The target is proteasome assembly chaperone 4.

Target sequence: MEEKQRRERIQGGSPRHAPEGAATPGISLHDFSGRAGEQLAHFHVMRLRDSLFLWVGAEPALRSLAVAMCSPHDSIPVSTSLLGDASDTTSNSLAQRLAKKTKKQVFVSYNLPNTDSSFMLHIENRIKEEMKAFPEKF

Starting nanobody, numbered sequentially like the target: QVQLVESGGGLVQAGGSLRLSCVVSGSISDTVFMGWYRQAPGKQRELVAAIILGVLLIYVDSVKGRFTISKDNAKKTVYLQMNSLKPEDTADYFCNLLYGSNVLQQVWGQGTQVTVSS

Here is the predicted structure of the unmutated complex.
């Protein structure tokens, strides 16, 4: 029988985070939720040193994955798509914005069906609110 | 200059197992993504499994419970253990690395063919 919610992996659905405790040094896990319009969104954050992984979704899914990195010499972070339809740039754009804000390497998996720009602003604002409330988690 | 060499592909009957290896040559100090992709004839290359930041394992639904990605840092090798193989797993399998501290570099291997007969 598979241990789903205490494992350091994602198996074709929502991310599974590492077991919490002193035996996992340097990893910080943070889960939160928020509403964007009528949509309840779930957020899973993993921080490891100067890197972040963010999963956003409503149900277990892995639709896309991108990474972005902001160097001290570049004003615009460079992003790379790792999974998903090439025409869907939502994970890339969110990763770039978060990398610019945090100065960290950021992986993003965006799994909500709505990719409208005004909706995405609500999603980004909810993340920024959580960053202000729990800065040590980002 | 980083290069990736895959091996371990071949012909196998459905239900069988194979272990793919991806040997990394060159210097790697800041690896952030290690992935296995596959491409079947007439289809787009798709992610199969990956290690993110050296710790987070991800798998696509079609291989969940059957494939296991792992690494051996001493041998600079990334593995894909493939069990309970199905004919739809037939594809070219490619290793991919993403590394770098200032600018991310992406490197692909040449691929190794896996053919699963019914």
């Amino acid at each position: 029988m598979e241990e789903k919610q205490r494992r350091e992996r994602i198996q074709g659905g929502s991310p599974r985070h590492a077991p919490e405790g002193a035996a996992t040094p340097g990893i910080s896990l943070h889960d939160f939720s928020g509403r964007a319009g009528e949509q309840l969104a779930h957020f899973h954050v993993m921080r490891l040193r100067d890197s972040l992984f963010l999963w956003v979704g409503a149900e277990p899914a892995l639709r896309s994955l991108a990474v972005a990195m902001c160097s001290p010499h570049d004003s615009i972070p460079v992003s790379t798509s790792l999974l998903g339809d090439a025409s869907d740039t939502t994970s890339n754009s969110l990763a770039q914005r978060l990398a610019k804000k945090t100065k960290k390497q950021v992986f993003v998996s965006y799994n909500l069906p709505n990719t409208d720009s005004s909706f995405m602003l609500h999603i980004e604002n909810r993340i920024k609110e959580e960053m202000k409330a729990f800065p040590e988690k980002f | 200059q980083v290069q990736l060499v895959e091996s371990g592909g071949g012909l196998v009957q459905a239900g069988g197992s194979l272990r793919l290896s991806c040997v990394v040559s060159g210097s790697i100090s800041d690896t952030v993504f290690m992935g296995w992709y596959r491409q079947a004839p007439g289809k787009q290359r798709e992610l199969v499994a990956a290690i993110i930041l050296g710790v987070l394992l991800i798998y696509v639904d079609s291989v969940k419970g059957r494939f296991t990605i792992s690494k051996d840092n001493a041998k600079k090798t990334v593995y894909l253990q493939m069990n309970s193989l199905k004919p739809e797993d037939t594809a070219d399998y490619f290793c991919n690395l993403l590394y770098g501290s200032n600018v991310l570099q992406q490197v692909w291997g040449q691929g190794t063919q896996v053919t699963v007969s019914s």

All structures and binding effects here are model predictions, and experiments might show otherwise.

## Variant 1: L53→I, L56→I, I58→T

All three substitutions fall in the binder's CDR2. L53 lies against target M46, L48, S51 and F107, L56 against target E8, I10, M46 and F53, and I58 against target I10 and L62. Predicted binding is far down on the starting design. No reliable docking emerges, so we cannot read the new contacts or single out a substitution.

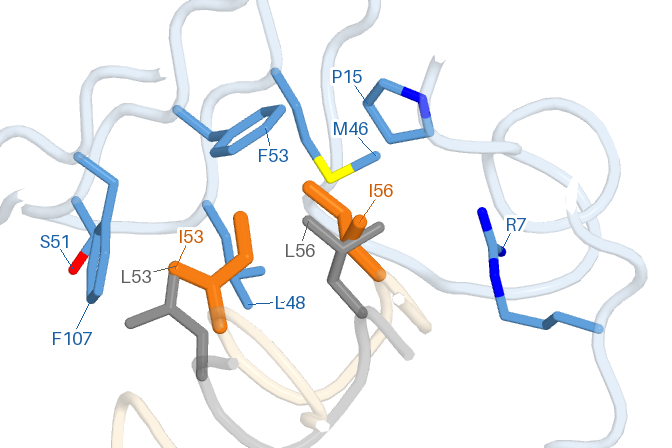
L53→I and L56→I near target M46, L48, F53 and F107, with old side chains gray, new ones orange and target residues blue. Each close-up shows one of several predicted models, with close polar atoms joined by dashes; the description keeps to bonds found in a majority of the models.

## Variant 2: Y59→I

Y59, also in CDR2, rests on target R9 and makes backbone hydrogen bonds with target I10 and G12. The computed verdict on Y59→I is essentially unchanged binding, and the starting design stays the running best. Isoleucine only grazes target I10 and G12, which suggests that the tyrosine's contacts contribute little.

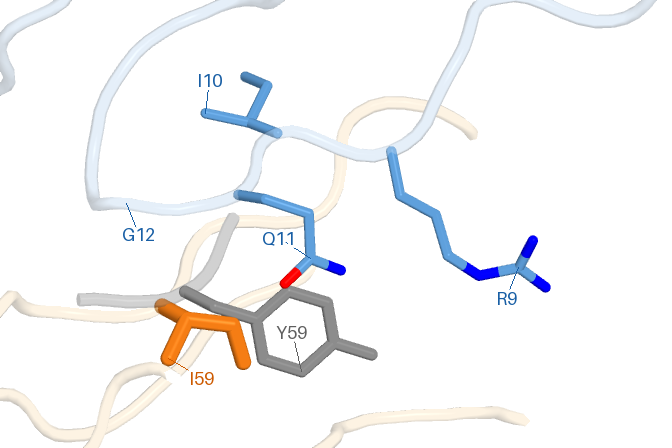
Y59→I beside target R9, I10, Q11 and G12.

## Variant 3: V103→T

V103 sits in CDR3 and has no persistent contact with the target. With V103→T, binding is predicted to be better, and this becomes the running best.

Threonine merely brushes target M69, but its binder neighbour L104 gains target A68, V78 and S79. Binder L57 loses a backbone hydrogen bond to target E8, and binder K64 leaves target Q11. The benefit may be indirect, with the loop seating L104 more fully.

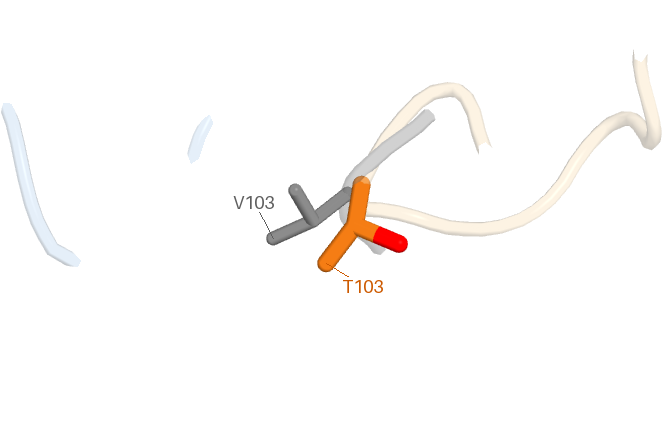
V103→T, with no target residue close enough to be drawn.

## Variant 4: L57→T

In the running best, CDR2's L57 makes only glancing contact with target I10 and Q11. The L57→T change seems to do little to predicted binding and is not kept. Threonine hydrogen-bonds to target R16, including backbone to backbone, while binder L56 loses target I10. These may cancel, or the exposed hydrogen bonds may be worth little against water.

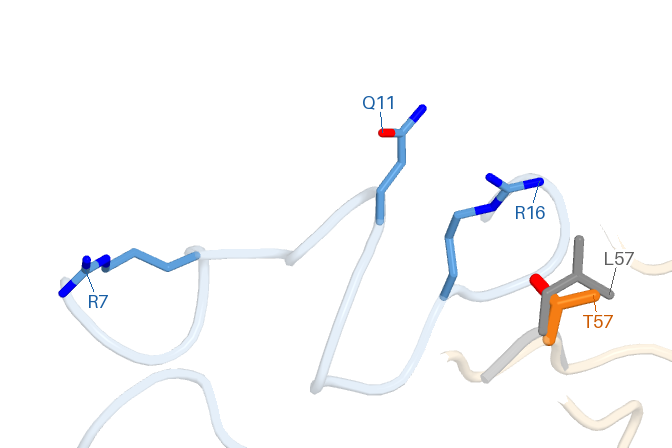
L57→T with target R7, Q11 and R16.

## Variant 5: I58→W, N102→F, L104→T

I58 in CDR2 touches target I10 and L62. In CDR3, N102 skims target M69, and L104 covers target V67, A68, M69, V78 and S79. This form of the binder is predicted to grip far less tightly than the running best. It finds no dependable pose, so contacts cannot explain the loss. Crowding by either new aromatic ring is possible but unproven.

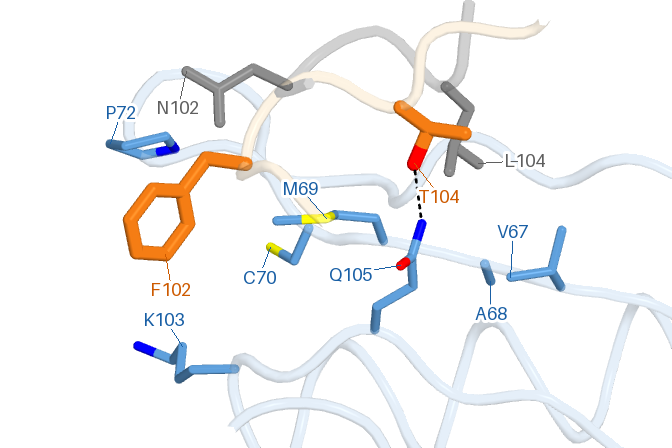
L104→T and N102→F near target V67, A68, M69 and Q105.

## Variant 6: L57→T, I58→V, S101→K

In CDR2, L57 grazes target I10 and Q11, and I58 lies on target I10 and L62. S101 in CDR3 has no lasting contact. When you put these three substitutions in, predicted affinity rises, and all are carried into the new running best.

Binder V58 keeps target L62 but gives up I10. Binder T57 only brushes target R9 and I10, and binder K101 brushes target M69. Since L57→T was neutral alone, the gain probably involves one of the other two, though the contacts do not say how.

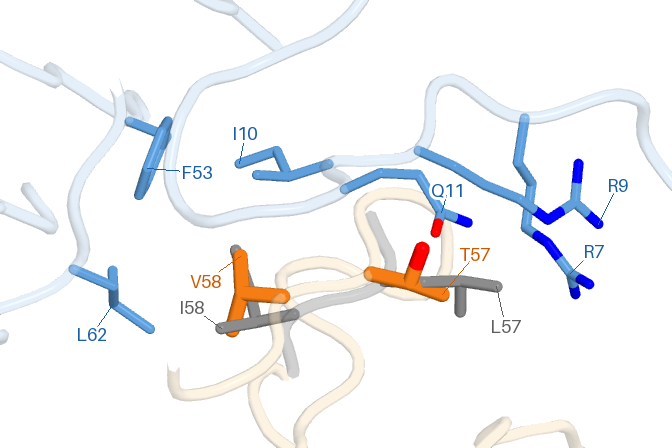
L57→T and I58→V near target R9, I10, F53 and L62.

## Variant 7: Y99→W

CDR3's Y99 does not engage the target consistently. Y99→W takes predicted binding down from the running best and is set aside. Tryptophan makes no steady contact either, but binder L104 loses target V67, V78 and S79, while binder L98 picks up target L82. The larger ring may disturb how this version of the loop presents L104.

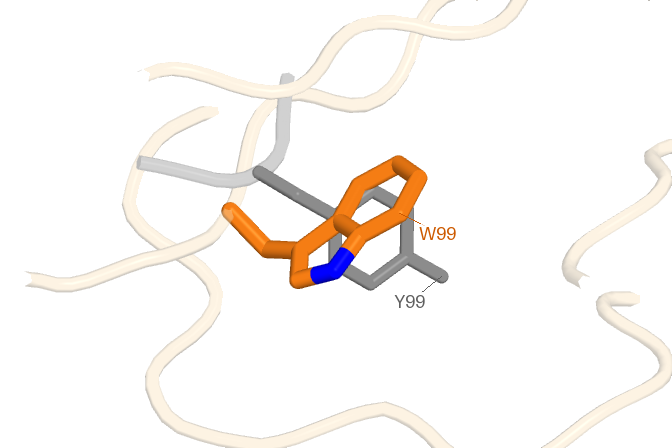
Y99→W, with no target residue near enough to appear.

## Variant 8: V32→S, Y99→W, Q105→N

V32 in CDR1 leans on target Q105 and F107. The binder's Y99 and its own Q105, both in CDR3, have no steady contacts. The computed verdict is improved binding, and all three substitutions enter the running best.

Binder S32 stays against target F107 and hydrogen-bonds to target Q105, whose bond to the backbone of binder G100 disappears. Binder L104 adds target T80, while W99 and N105 still make no steady contact. A small hydroxyl plausibly suits the glutamine amide, but nothing isolates it. Y99→W was unfavorable alone, so its effect is either outweighed or dependent on context.

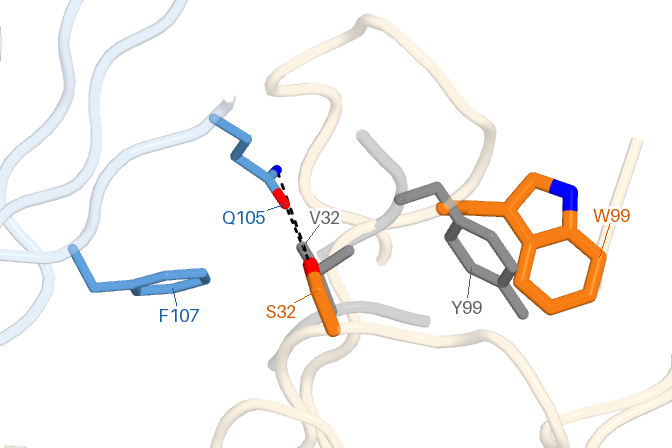
V32→S and Y99→W, with target Q105 and F107.

## Variant 9: I52→V, L56→G, L104→Y

In CDR2, I52 contacts target F53, L65 and F107, and L56 contacts target I10, M46 and F53. CDR3's L104 spans target V67, M69 and V78 through T80. With these substitutions, binding is expected to be far poorer than in the running best.

The binder shifts. Its V52 retains only target F107, G56 holds nothing, and L53 loses target M46 and L48. Binder Y104 keeps its patch and adds a hydrogen bond to target Q105, so stripping hydrophobic bulk from CDR2 is the likelier cause.

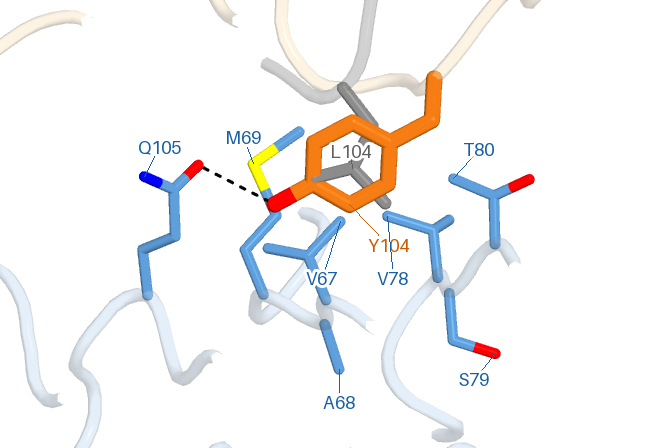
L104→Y against target V67, M69, V78, T80 and Q105.

## Variant 10: L53→I, L56→Y, L98→E

CDR2's L53 sits on target M46, L48, S51 and F107, and L56 on target I10, M46 and F53. L98 in CDR3 meets target V67 and F107. These changes seem to hurt predicted binding badly, leaving the running best in place.

The pose moves, though binder I53 keeps the same partners and Y56 trades target I10 for P15. Binder E98 hardly reaches target V67 and Q105. Placing a carboxylate by a hydrophobic surface is a plausible cost, but the other substitutions may share it.

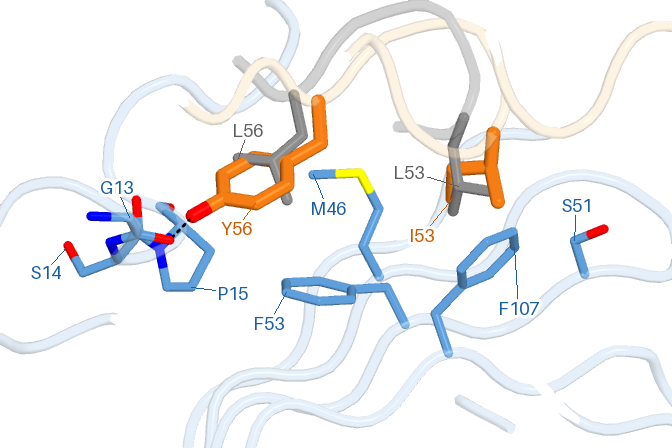
L53→I and L56→Y near target P15, M46, F53 and F107.

## Variant 11: I52→V, T57→I, L98→F

Binder I52 touches target F53, L65 and F107, T57 grazes target G13, and L98 rests on target V67 and F107. This form is modelled as gripping less tightly than the running best.

Binder I57 gains packing and a backbone hydrogen bond with target R9, and F98 adds target L82, while binder L104 exchanges target T80 for Q105. Binder V52 again loses target F53 and L65, hinting that isoleucine's extra carbon matters there.

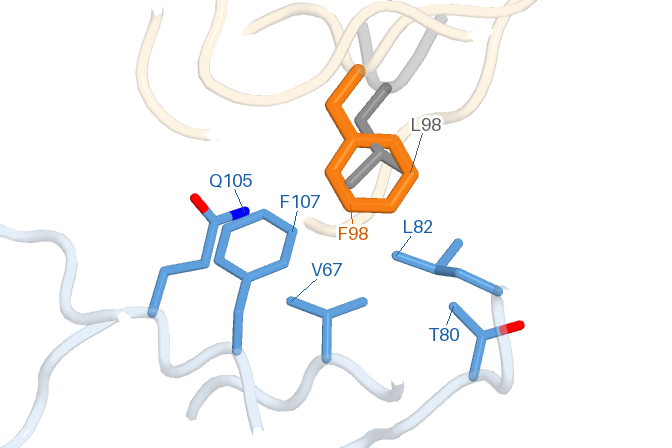
L98→F among target V67, L82, Q105 and F107.

## Variant 12: V55→L, L98→Y, L104→R

V55 in CDR2 contacts target I27 and M46. In CDR3, L98 contacts target V67 and F107, and L104 covers target V67, M69 and V78 through T80. With these substitutions in, predicted affinity falls far below the running best.

In a shifted pose, binder R104 has no stable contact, L55 keeps only target M46, and Y98 swaps target F107 for L82. Binder I52 and L53 also leave target F107, and framework Y37 loses its hydrogen bond to the target L82 backbone. Arginine's charge probably suits this largely nonpolar patch poorly, although it is not tested alone.

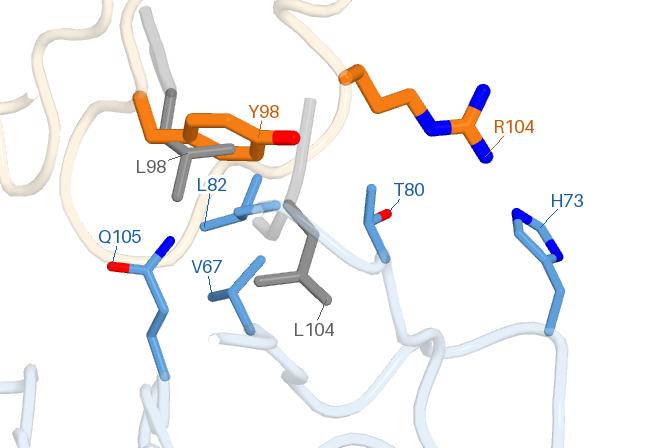
L104→R and L98→Y near target V67, T80 and L82, with the old binder laid onto the new pose.

## Variant 13: L98→P

Binder L98 bridges target V67 and F107. L98→P sends predicted binding far down from the running best. Proline touches target L82 instead, binder S32 loses target Q105 and F107, and binder L53 loses target L48. New CDR1 contacts from T31 and F33 do not compensate. Proline has less reach, lacks a backbone NH and restricts the chain, so both packing and loop shape may suffer.

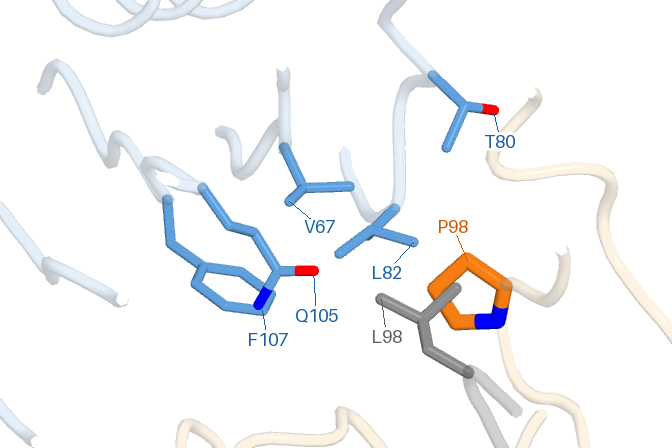
L98→P with target V67, T80, L82 and F107.

## Variant 14: L53→V, V55→I, L104→I

Binder L53 lies on target M46, L48, S51 and F107, V55 on target I27 and M46, and L104 on target V67, M69 and V78 through T80. The computed verdict is about the same binding, so the running best stands.

The binder resettles. Its V53 keeps target L48 and F107 and makes a backbone hydrogen bond to target R49. Binder I55 meets target I27, L48 and R49, and I104 loses only target V67. These aliphatic swaps apparently repack well enough to offset losses at binder S32 and I52.

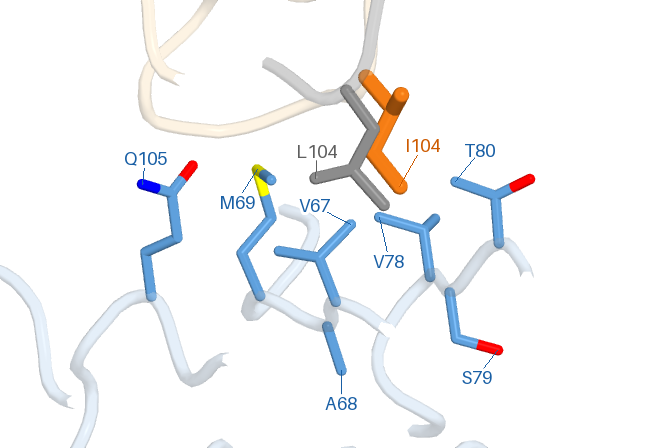
L104→I near target V67, M69, V78, S79 and T80.

## Variant 15: T57→L

Binder T57 only skims target G13. If T57→L restores the original residue, binding is predicted to be comparable, and the running best keeps threonine. Leucine just brushes target E8 and I10. As in variant 4, the choice between these side chains seems unimportant.

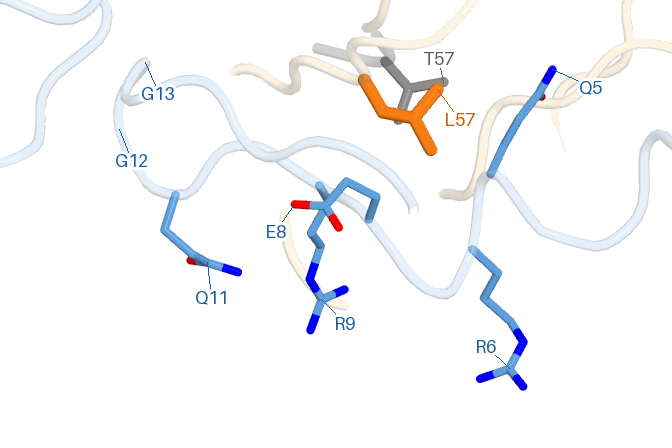
T57→L near target E8, R9, Q11 and G13.

## Variant 16: L104→T

Binder L104 covers target V67, M69 and V78 through T80. The L104→T change seems to leave predicted binding about level and is not adopted.

Threonine lies against target V67, A68 and V78 and makes a backbone hydrogen bond to target T80. Binder T103 adds a backbone hydrogen bond to target Q105, and binder Q106 reaches target L82. These may replace the lost packing. Variant 5's large drop therefore probably owed more to its other substitutions.

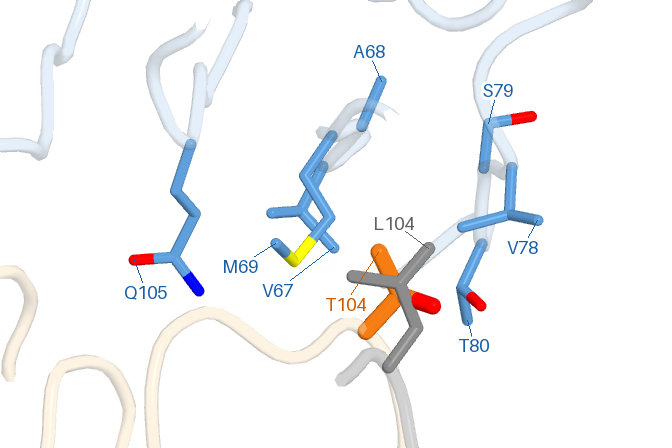
L104→T with target V67, A68, V78 and T80.

## Variant 17: V55→G, L56→I, T103→I

In CDR2, V55 touches target I27 and M46, and L56 touches target I10, M46 and F53. CDR3's T103 grazes target M69 and Q105. This form is predicted to grip less tightly than the running best.

Binder G55 only skims target E20, G21 and T24, I56 takes over target I27 but leaves I10 and F53, and binder L53 loses target M46. Binder I103 still just brushes target M69. Thinner CDR2 packing is a likely cause, though reversing the polarity gained at 103 could contribute.

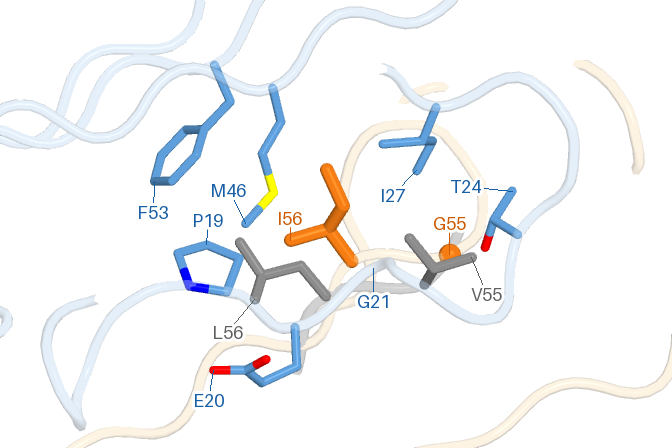
L56→I and V55→G near target T24, I27, M46 and F53.

## What the target wants

The overall best is variant 8, predicted to bind far better than the start, with a confidently modelled interface. It carries V32→S, L57→T, I58→V, Y99→W, S101→K, V103→T and Q105→N.

Final sequence: QVQLVESGGGLVQAGGSLRLSCVVSGSISDTSFMGWYRQAPGKQRELVAAIILGVLTVYVDSVKGRFTISKDNAKKTVYLQMNSLKPEDTADYFCNLLWGKNTLNQVWGQGTQVTVSS

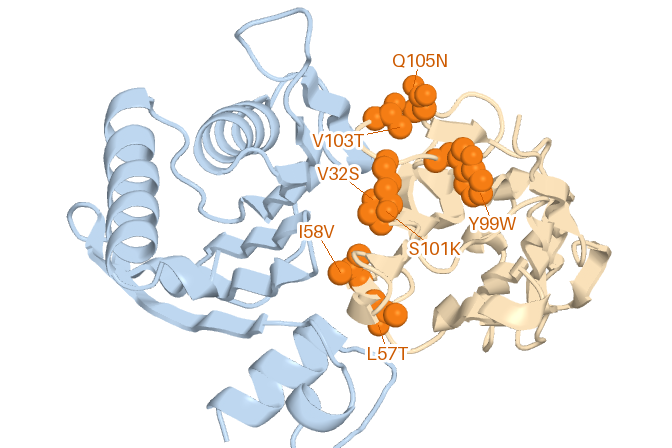
The whole final complex, with the target pale blue, the binder pale orange and side chains that differ from the start as orange spheres.

The predictions favor aliphatic CDR2 side chains at 52, 53, 55 and 56, covering target I27, M46, L48, F53, L65 and F107, with valine at 58 on target L62. Binder 53 and 55 tolerate some aliphatic exchange. Every variant altering I52 or L56 fares worse, though always alongside other substitutions.

In CDR3 they favor leucine at 98, against target V67 and F107, and threonine at 103. Binder 104 accepts leucine, threonine or, in combination, isoleucine on the patch around target V78. Binder 57 and 59 look permissive.

Around these, the preferred model has binder S32 hydrogen-bonded to target Q105 and binder D30 in a salt bridge with target R49. Binder F33, Y37, L47 and V60, never varied, hold target L82 and L83.

The clearest thing to avoid is proline at 98. Less directly, the predictions disfavor glycine at 55 or 56, charge at 98 or 104, aromatic rings at 98, and threonine or tryptophan at 58.